# Designing a minibinder against an unannotated bacterial protein

The target is an unannotated protein from bacteria, or possibly one domain of it.

Target sequence: MSSDYNIIKLHEGKVVDDEAISLMQLSRICHLPPAFVVELVDEGILEPDGESASNWRFSFSVVERVKTVARFQHDLDVNLAGAALALELLDRIETLRAQLKQQ

Starting binder sequence: MRLTREEAAEELEDVKWLINIAIYHEGPGEPSPELRERIERAIRAVEGSEELAPFREAARGLRRYLRVRGREEYEEAYREFARALERALA

Co-folded model of the target and the binder:
């Protein structure tokens, strides 16, 4: 049974379970090696639920974040620490832009 | 649940990666309860199906992985499983 099938099976109430995906699913969706995703977790860029890689659960929303990190490394030739900083700065820029629109 | 050959290949590849990652993070050793259960399901699926006979050597490797004790023995059993899977997929 394909792991993609589990994304369609929704539970009541809590959004996280409705969008939860596994390490191997995330790797396949992003077309990146599982080892790369593990490095993102080890660096703190991703924070899945679960105690070990075999039961990690990621929000589906992290797919775009994973792709962004991979692009930073490719386009900017930065290590993961640099990619993490860039993500933090982008998050902060988004927050500031949202605050400016309230003006 | 009866797996197709393609589904079994995918599940065994997933199991291979999860064991590798566990060794990387925790060192060679007894798998977590969740990983052990997943390994056991994969073994039963392969052994219960004539269509999955090409994967039986890999399943035997996983059984040895579940039985061994000692860091070096866990790592050796993993490599044996991985090589058997590679042969079955070739």
């Amino acid at each position: 049974m394909s792991s993609d099938y589990n994304i369609i099976k929704l539970h009541e109430g809590k959004v996280v379970d409705d969008e939860a995906i596994s390490l191997m699913q995330l790797s396949r969706i992003c077309h990146l090696p599982p080892a790369f995703v593990v490095e993102l977790v080890d660096e703190g860029i991703l924070e899945p639920d679960g105690e070990s890689a075999s039961n990690w659960r990621f929000s589906f929303s992290v797919v775009e974040r994973v792709k962004t990190v991979a692009r930073f490394q490719h386009d900017l030739d930065v290590n993961l620490a640099g990619a993490a900083l860039a993500l933090e700065l982008l998050d902060r820029i988004e927050t500031l832009r949202a605050q400016l629109k309230q003006q | 649940m009866r797996l197709t050959r393609e589904e079994a290949a995918e599940e065994l590849e997933d199991v291979k990666w999860l064991i590798n990652i566990a060794i990387y993070h925790e060192g060679p050793g007894e798998p977590s309860p969740e990983l052990r259960e997943r390994i056991e399901r994969a073994i039963r699926a392969v052994e219960g199906s004539e269509e999955l006979a090409p994967f039986r050597e890999a399943a035997r490797g996983l059984r040895r992985y579940l039985r061994v004790r000692g860091r070096e023995e866990y790592e050796e059993a993993y490599r044996e499983f991985a090589r058997a899977l590679e042969r079955a997929l070739a």

Every structure here is a prediction, and every effect comes from a model's assessment of the interface, not from a measurement.

## Helix 1 and the adjoining loop

Round 1 makes the change E26→R in the binder's first helix, and the variant is predicted to be a weaker binder than the starting design. The swap reverses a charge and lengthens the side chain. The model cannot place either version on the target with confidence, so there are no reliable contacts to explain the drop. E26 stays.

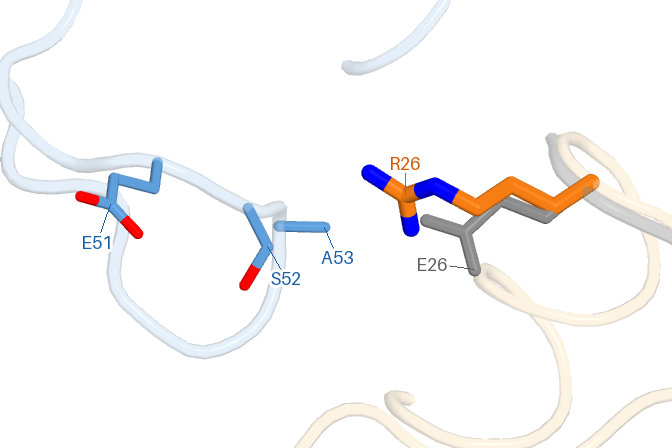
E26→R near target E51, S52 and A53, with the old binder overlaid on the new pose, the old side chain in gray, the new one in orange and target residues in blue. In every panel, a dashed line is a polar contact in that particular model; the discussion ignores those that don't recur across predictions.

In round 2, the model says I23→V weakens the interface relative to the starting design. Valine keeps the branched, hydrophobic character of this helix 1 residue but is one carbon smaller. The binder's placement is again uncertain before and after, which leaves the cause unknown. I23 is retained.

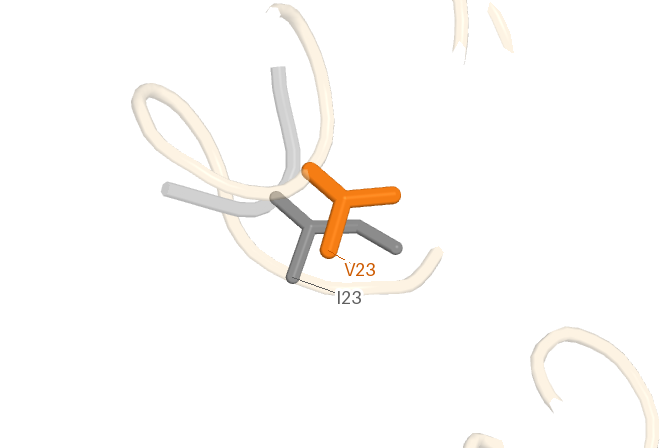
I23→V, with no target residue near enough to draw.

Round 3 tries P28→T in the loop after helix 1, and binding is probably far tighter than in the starting design. The binder now settles into a defined position, although T28 itself makes no consistent contact with the target. The benefit is therefore likely to be indirect. Proline restricts the backbone and cannot donate a backbone hydrogen bond, so replacing it may let the loop take a shape that suits the neighboring contact residues. The T28 variant becomes the best design so far.

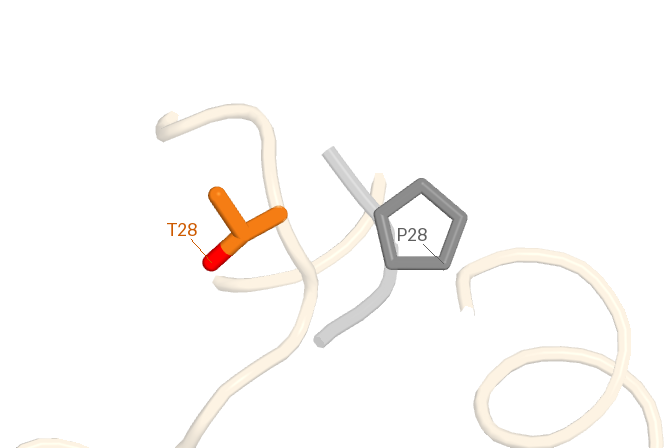
P28→T in the binder's loop, with no target residue within drawing range.

The D14→Y variant of round 4 is predicted to engage the target far less strongly than the best design so far. Binder D14, on helix 1, rests against target M24 and forms a salt bridge with target R28. With tyrosine there, the model no longer finds a dependable arrangement for the complex. The likely explanation is that a neutral ring cannot replace the charge pairing with arginine, and it may also be too bulky for the space. D14 stays.

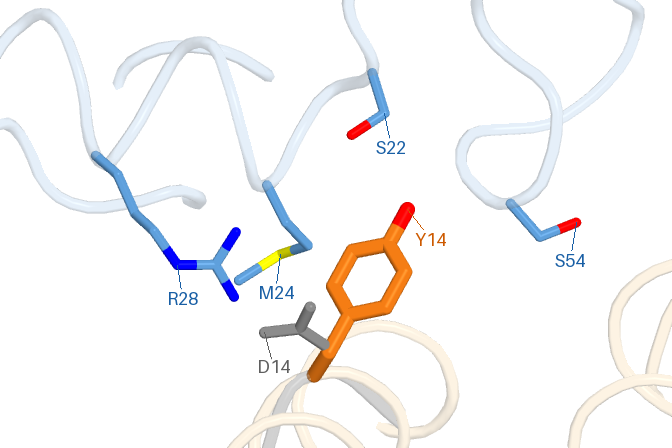
D14→Y overlaid on the earlier design's pose, beside target S22, M24, R28 and S54.

Introduced in round 5, S32→Q roughly preserves predicted binding. In the binder's loop, S32 hydrogen bonds to target S54, whereas the longer glutamine only grazes target S52 and S54. Binder E34 also loses its hydrogen bond to target N55. Neither bond seems essential by this test, perhaps because water can satisfy such polar groups about as well as a partner can. With no gain, the change is not carried forward.

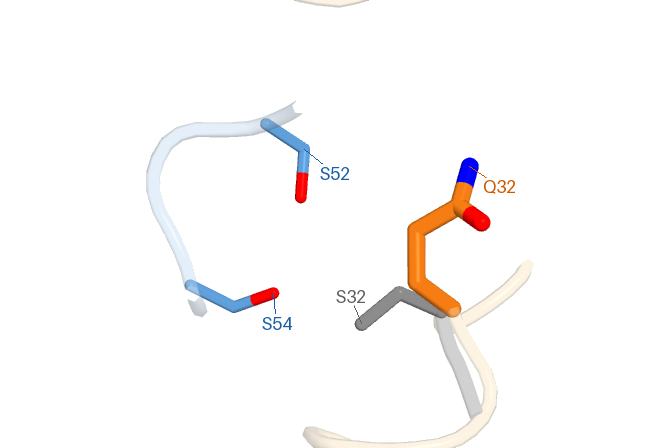
S32→Q near target S52 and S54, with the old binder overlaid on the new pose.

Round 6 returns to E26→R, now alongside T28, and the result is predicted to be a much weaker binder than the best design so far. Binder E26 lies against target S52 and hydrogen bonds to the backbone of target A53. The arginine instead contacts target V38 and W56 and makes a salt bridge with target D42. Meanwhile, binder I21 loses its contact with target A53, and binder H25 loses its contact with target V38.

The new salt bridge apparently cannot make up for these losses. Glutamate can accept a hydrogen bond from a backbone NH, which arginine's side chain cannot, and that link may help seat the end of helix 1. E26 is kept.

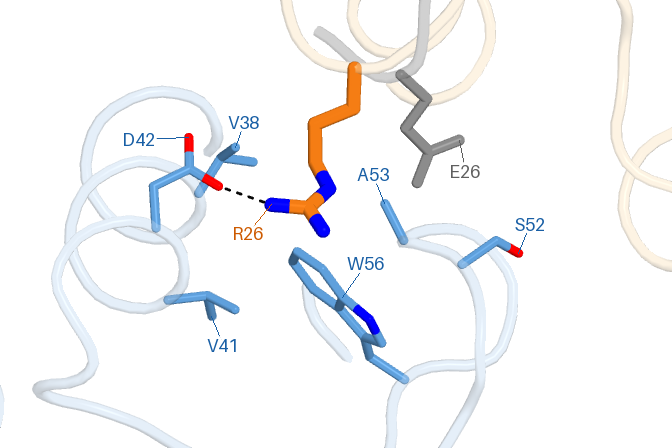
E26→R among target V38, V41, D42, S52, A53 and W56.

## Charged positions on helices 1, 2 and 4

For round 7, the model says E34→K greatly weakens the interface. Binder E34, on helix 2, touches target N55 and hydrogen bonds to it, while the lysine variant has no trustworthy placement. That hydrogen bond disappeared at little cost in round 5, so its loss is unlikely to be the whole explanation. The charge reversal may also disturb the binder locally, since acidic residues tend to stabilize the start of a helix. The change is dropped.

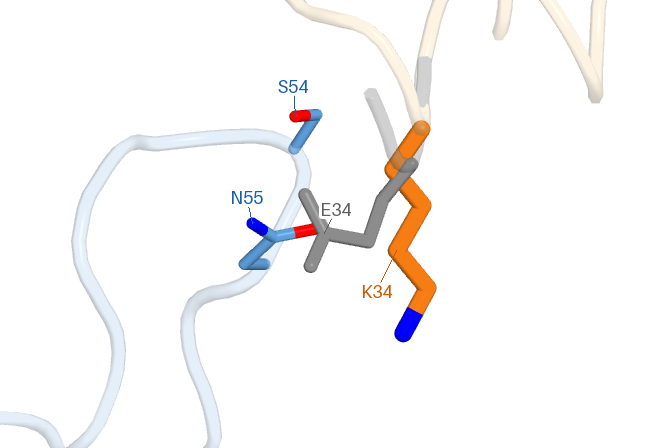
E34→K beside target S54 and N55.

Round 8 tests E26→M, which probably binds far more loosely than the best design so far. Where glutamate meets target S52 and the backbone of A53, methionine leaves the model unsure how the proteins fit together. Methionine is uncharged, so arginine's positive charge cannot be the only problem at this position. Both replacements lack the carboxylate, which supports the inference that its backbone hydrogen bond matters. E26 again stays.

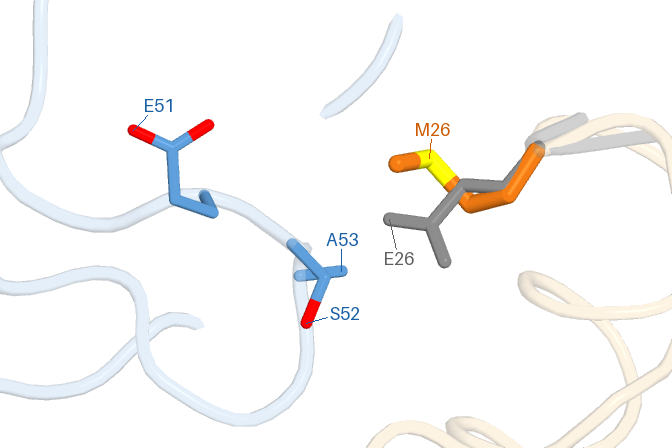
E26→M overlaid on the earlier design's pose, near target E51, S52 and A53.

In round 9, the E34→G variant is expected to engage the target less strongly than the best design so far. Glycine only brushes target N55, giving up glutamate's hydrogen bond and close contact, and it also tends to destabilize helices. The penalty is smaller than with lysine. That would fit a position where removing the acidic side chain costs something and reversing its charge costs more. E34 is retained.

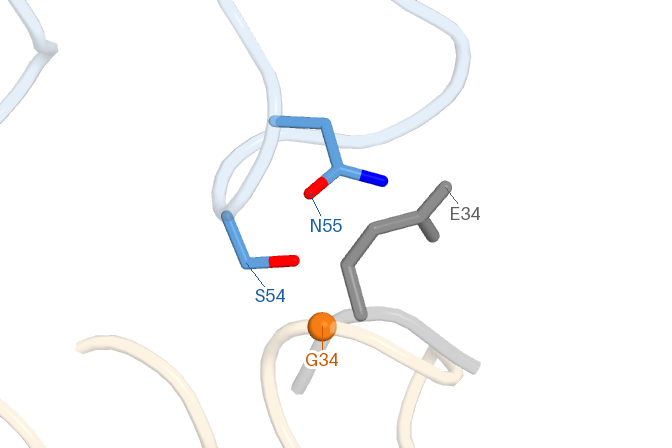
E34→G next to target S54 and N55.

Built into the best design so far in round 10, E86→R loosens predicted binding. This position is on the binder's fourth helix, and neither side chain keeps up any contact with the target. The hydrogen bond between binder E34 and target N55 is lost, but the same loss was tolerated in round 5, so the contacts do not really account for the result. E86 stays.

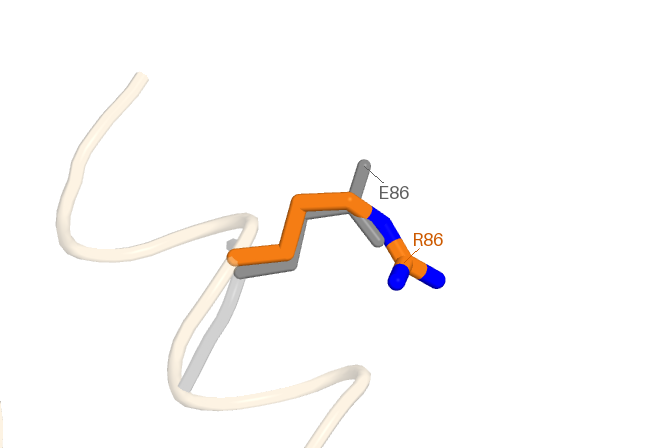
E86→R on helix 4, with no target residue close enough to show.

## Helices 1 and 2 and the N-terminal loop

Round 11 makes L35→F on helix 2, giving a stronger predicted binder than the best design so far. Leucine only just reaches target S54, while the larger phenylalanine sits against it. The polar contacts nearby rearrange as well: binder S32 moves its hydrogen bond from target S54 to N55, and binder E34 no longer bonds to or rests on N55.

The ring plausibly fills space against the target's loop that leucine leaves open. The gain also suggests that a direct E34 contact is dispensable in this arrangement. F35 joins T28 in the best design so far.

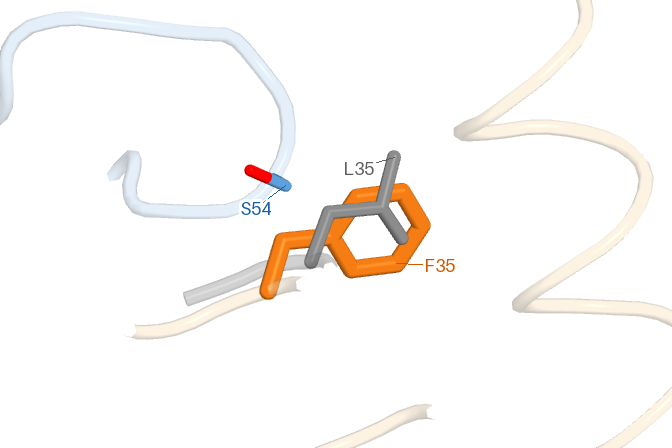
L35→F beside target S54.

In round 12, the model says W17→F strengthens the interface. On binder helix 1, tryptophan contacts target M24 and P34. Phenylalanine gives up M24, keeps P34 and adds L23, A35 and V38, all nonpolar residues on the target's helices. The smaller ring probably fits this hydrophobic patch more snugly, and it has no polar NH to accommodate. F17 is carried forward with T28 and F35.

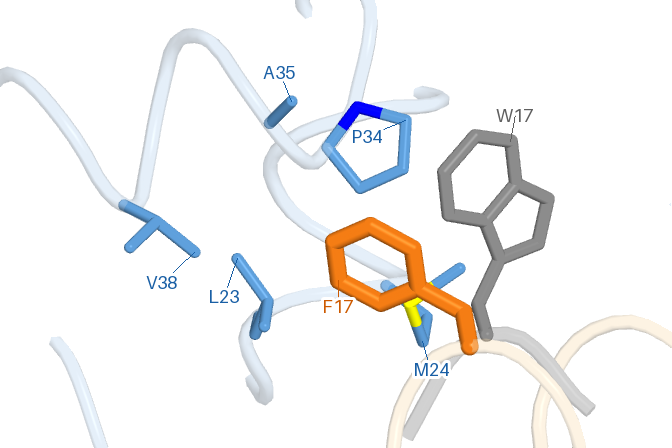
W17→F among target L23, M24, P34, A35 and V38.

Round 13 tries A42→L, which is probably indistinguishable from the best design so far. Neither alanine nor leucine at this helix 2 position has a lasting contact with the target. The extra hydrophobic bulk seems to be tolerated but adds nothing to the interface, and A42 is kept.

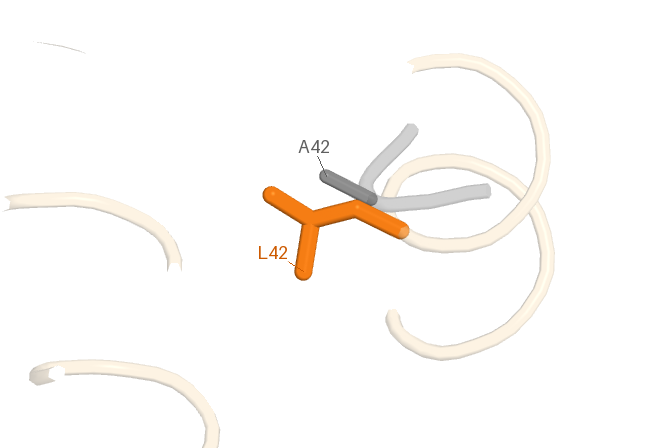
A42→L on helix 2, with no target residue near enough to draw.

The I19→V variant of round 14 is predicted to engage the target about as strongly as the best design so far. Although position 19 is on the same helix as binder D14 and F17, neither side chain reliably touches the target. Trimming one carbon here appears to leave the binding face undisturbed. I19 stays.

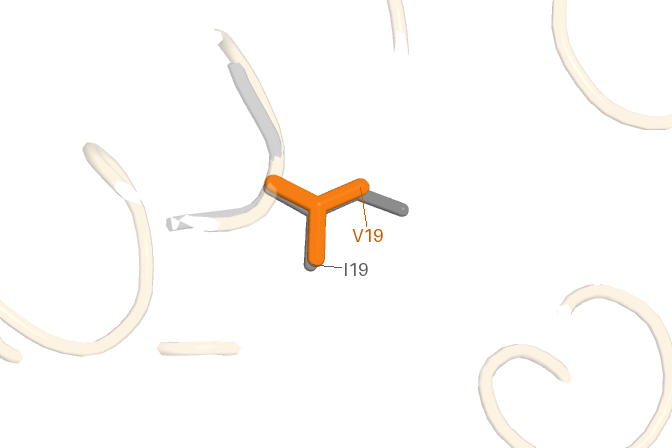
I19→V on helix 1, with no target residue within drawing range.

Introduced in round 15, F17→L sharply loosens predicted binding. Phenylalanine lies against target L23, P34, A35 and V38, but with leucine the model cannot settle on a bound position. Hydrophobicity alone does not appear to be enough. Taken with round 12, this suggests that the patch suits a flat aromatic ring of intermediate size, with tryptophan fitting less well and leucine covering too little. F17 is retained.

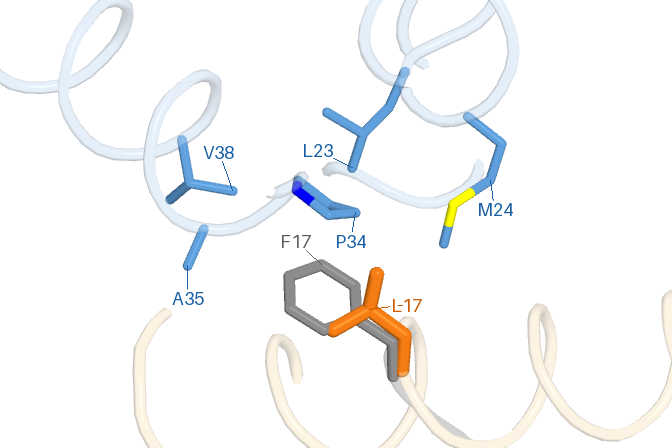
F17→L among target L23, M24, P34, A35 and V38.

Round 16 makes R2→P, and the variant is predicted to bind about as well as the best design so far. The position is in the binder's N-terminal loop and forms no regular target contact with either residue. That probably explains why losing a charge and stiffening the backbone make so little difference. The change is not kept.

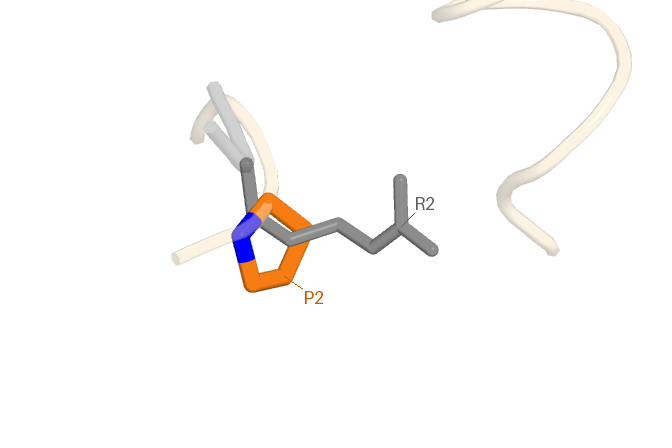
R2→P near the binder's N terminus, with no target residue close enough to show.

## The complete interface

The best design overall carries P28→T, L35→F and W17→F. It is predicted to bind far better than the starting design, and the model is confident of its interface.

Final binder sequence: MRLTREEAAEELEDVKFLINIAIYHEGTGEPSPEFRERIERAIRAVEGSEELAPFREAARGLRRYLRVRGREEYEEAYREFARALERALA

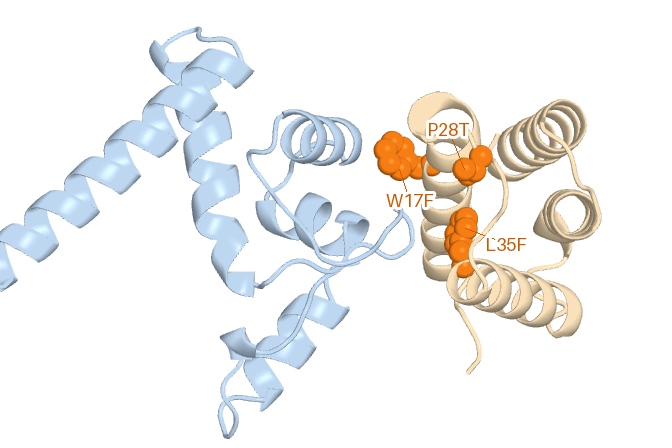
The whole final complex, with the target in pale blue, the binder in pale orange and the side chains that differ from the start as orange spheres.

The predictions favor a binder whose first helix spans the target's hydrophobic patch and the polar sites around it. Phenylalanine is the preferred residue of those tried at binder position 17, where it covers target L23, P34, A35 and V38. Acidic side chains at binder positions 10 and 14 pair with target R28, and binder H25 touches target V38 and hydrogen bonds to D42. Of these polar positions, only 14 was varied, so the roles of E10 and H25 rest on the modelled structure alone.

Along the target's loop from S52 to N55, the predictions favor glutamate at binder position 26 to meet the A53 backbone, and phenylalanine at 35 to lie against S54. Binder L18 and I21, both untested, add nonpolar contact with this loop. Binder S32 hydrogen bonds to target N55, though the position tolerated glutamine in an earlier design. Threonine is favored over proline at binder position 28, apparently for its effect on the binder's own loop.

The changes to avoid, according to the model, are replacing the acids at binder positions 14 and 26 and shrinking F17 to leucine. Lysine or glycine at 34 and arginine at 86 were also unfavorable where tested, even though neither position contacts the target in the final design. A new salt bridge is not expected to help if it comes at the cost of the contacts that seat the helix.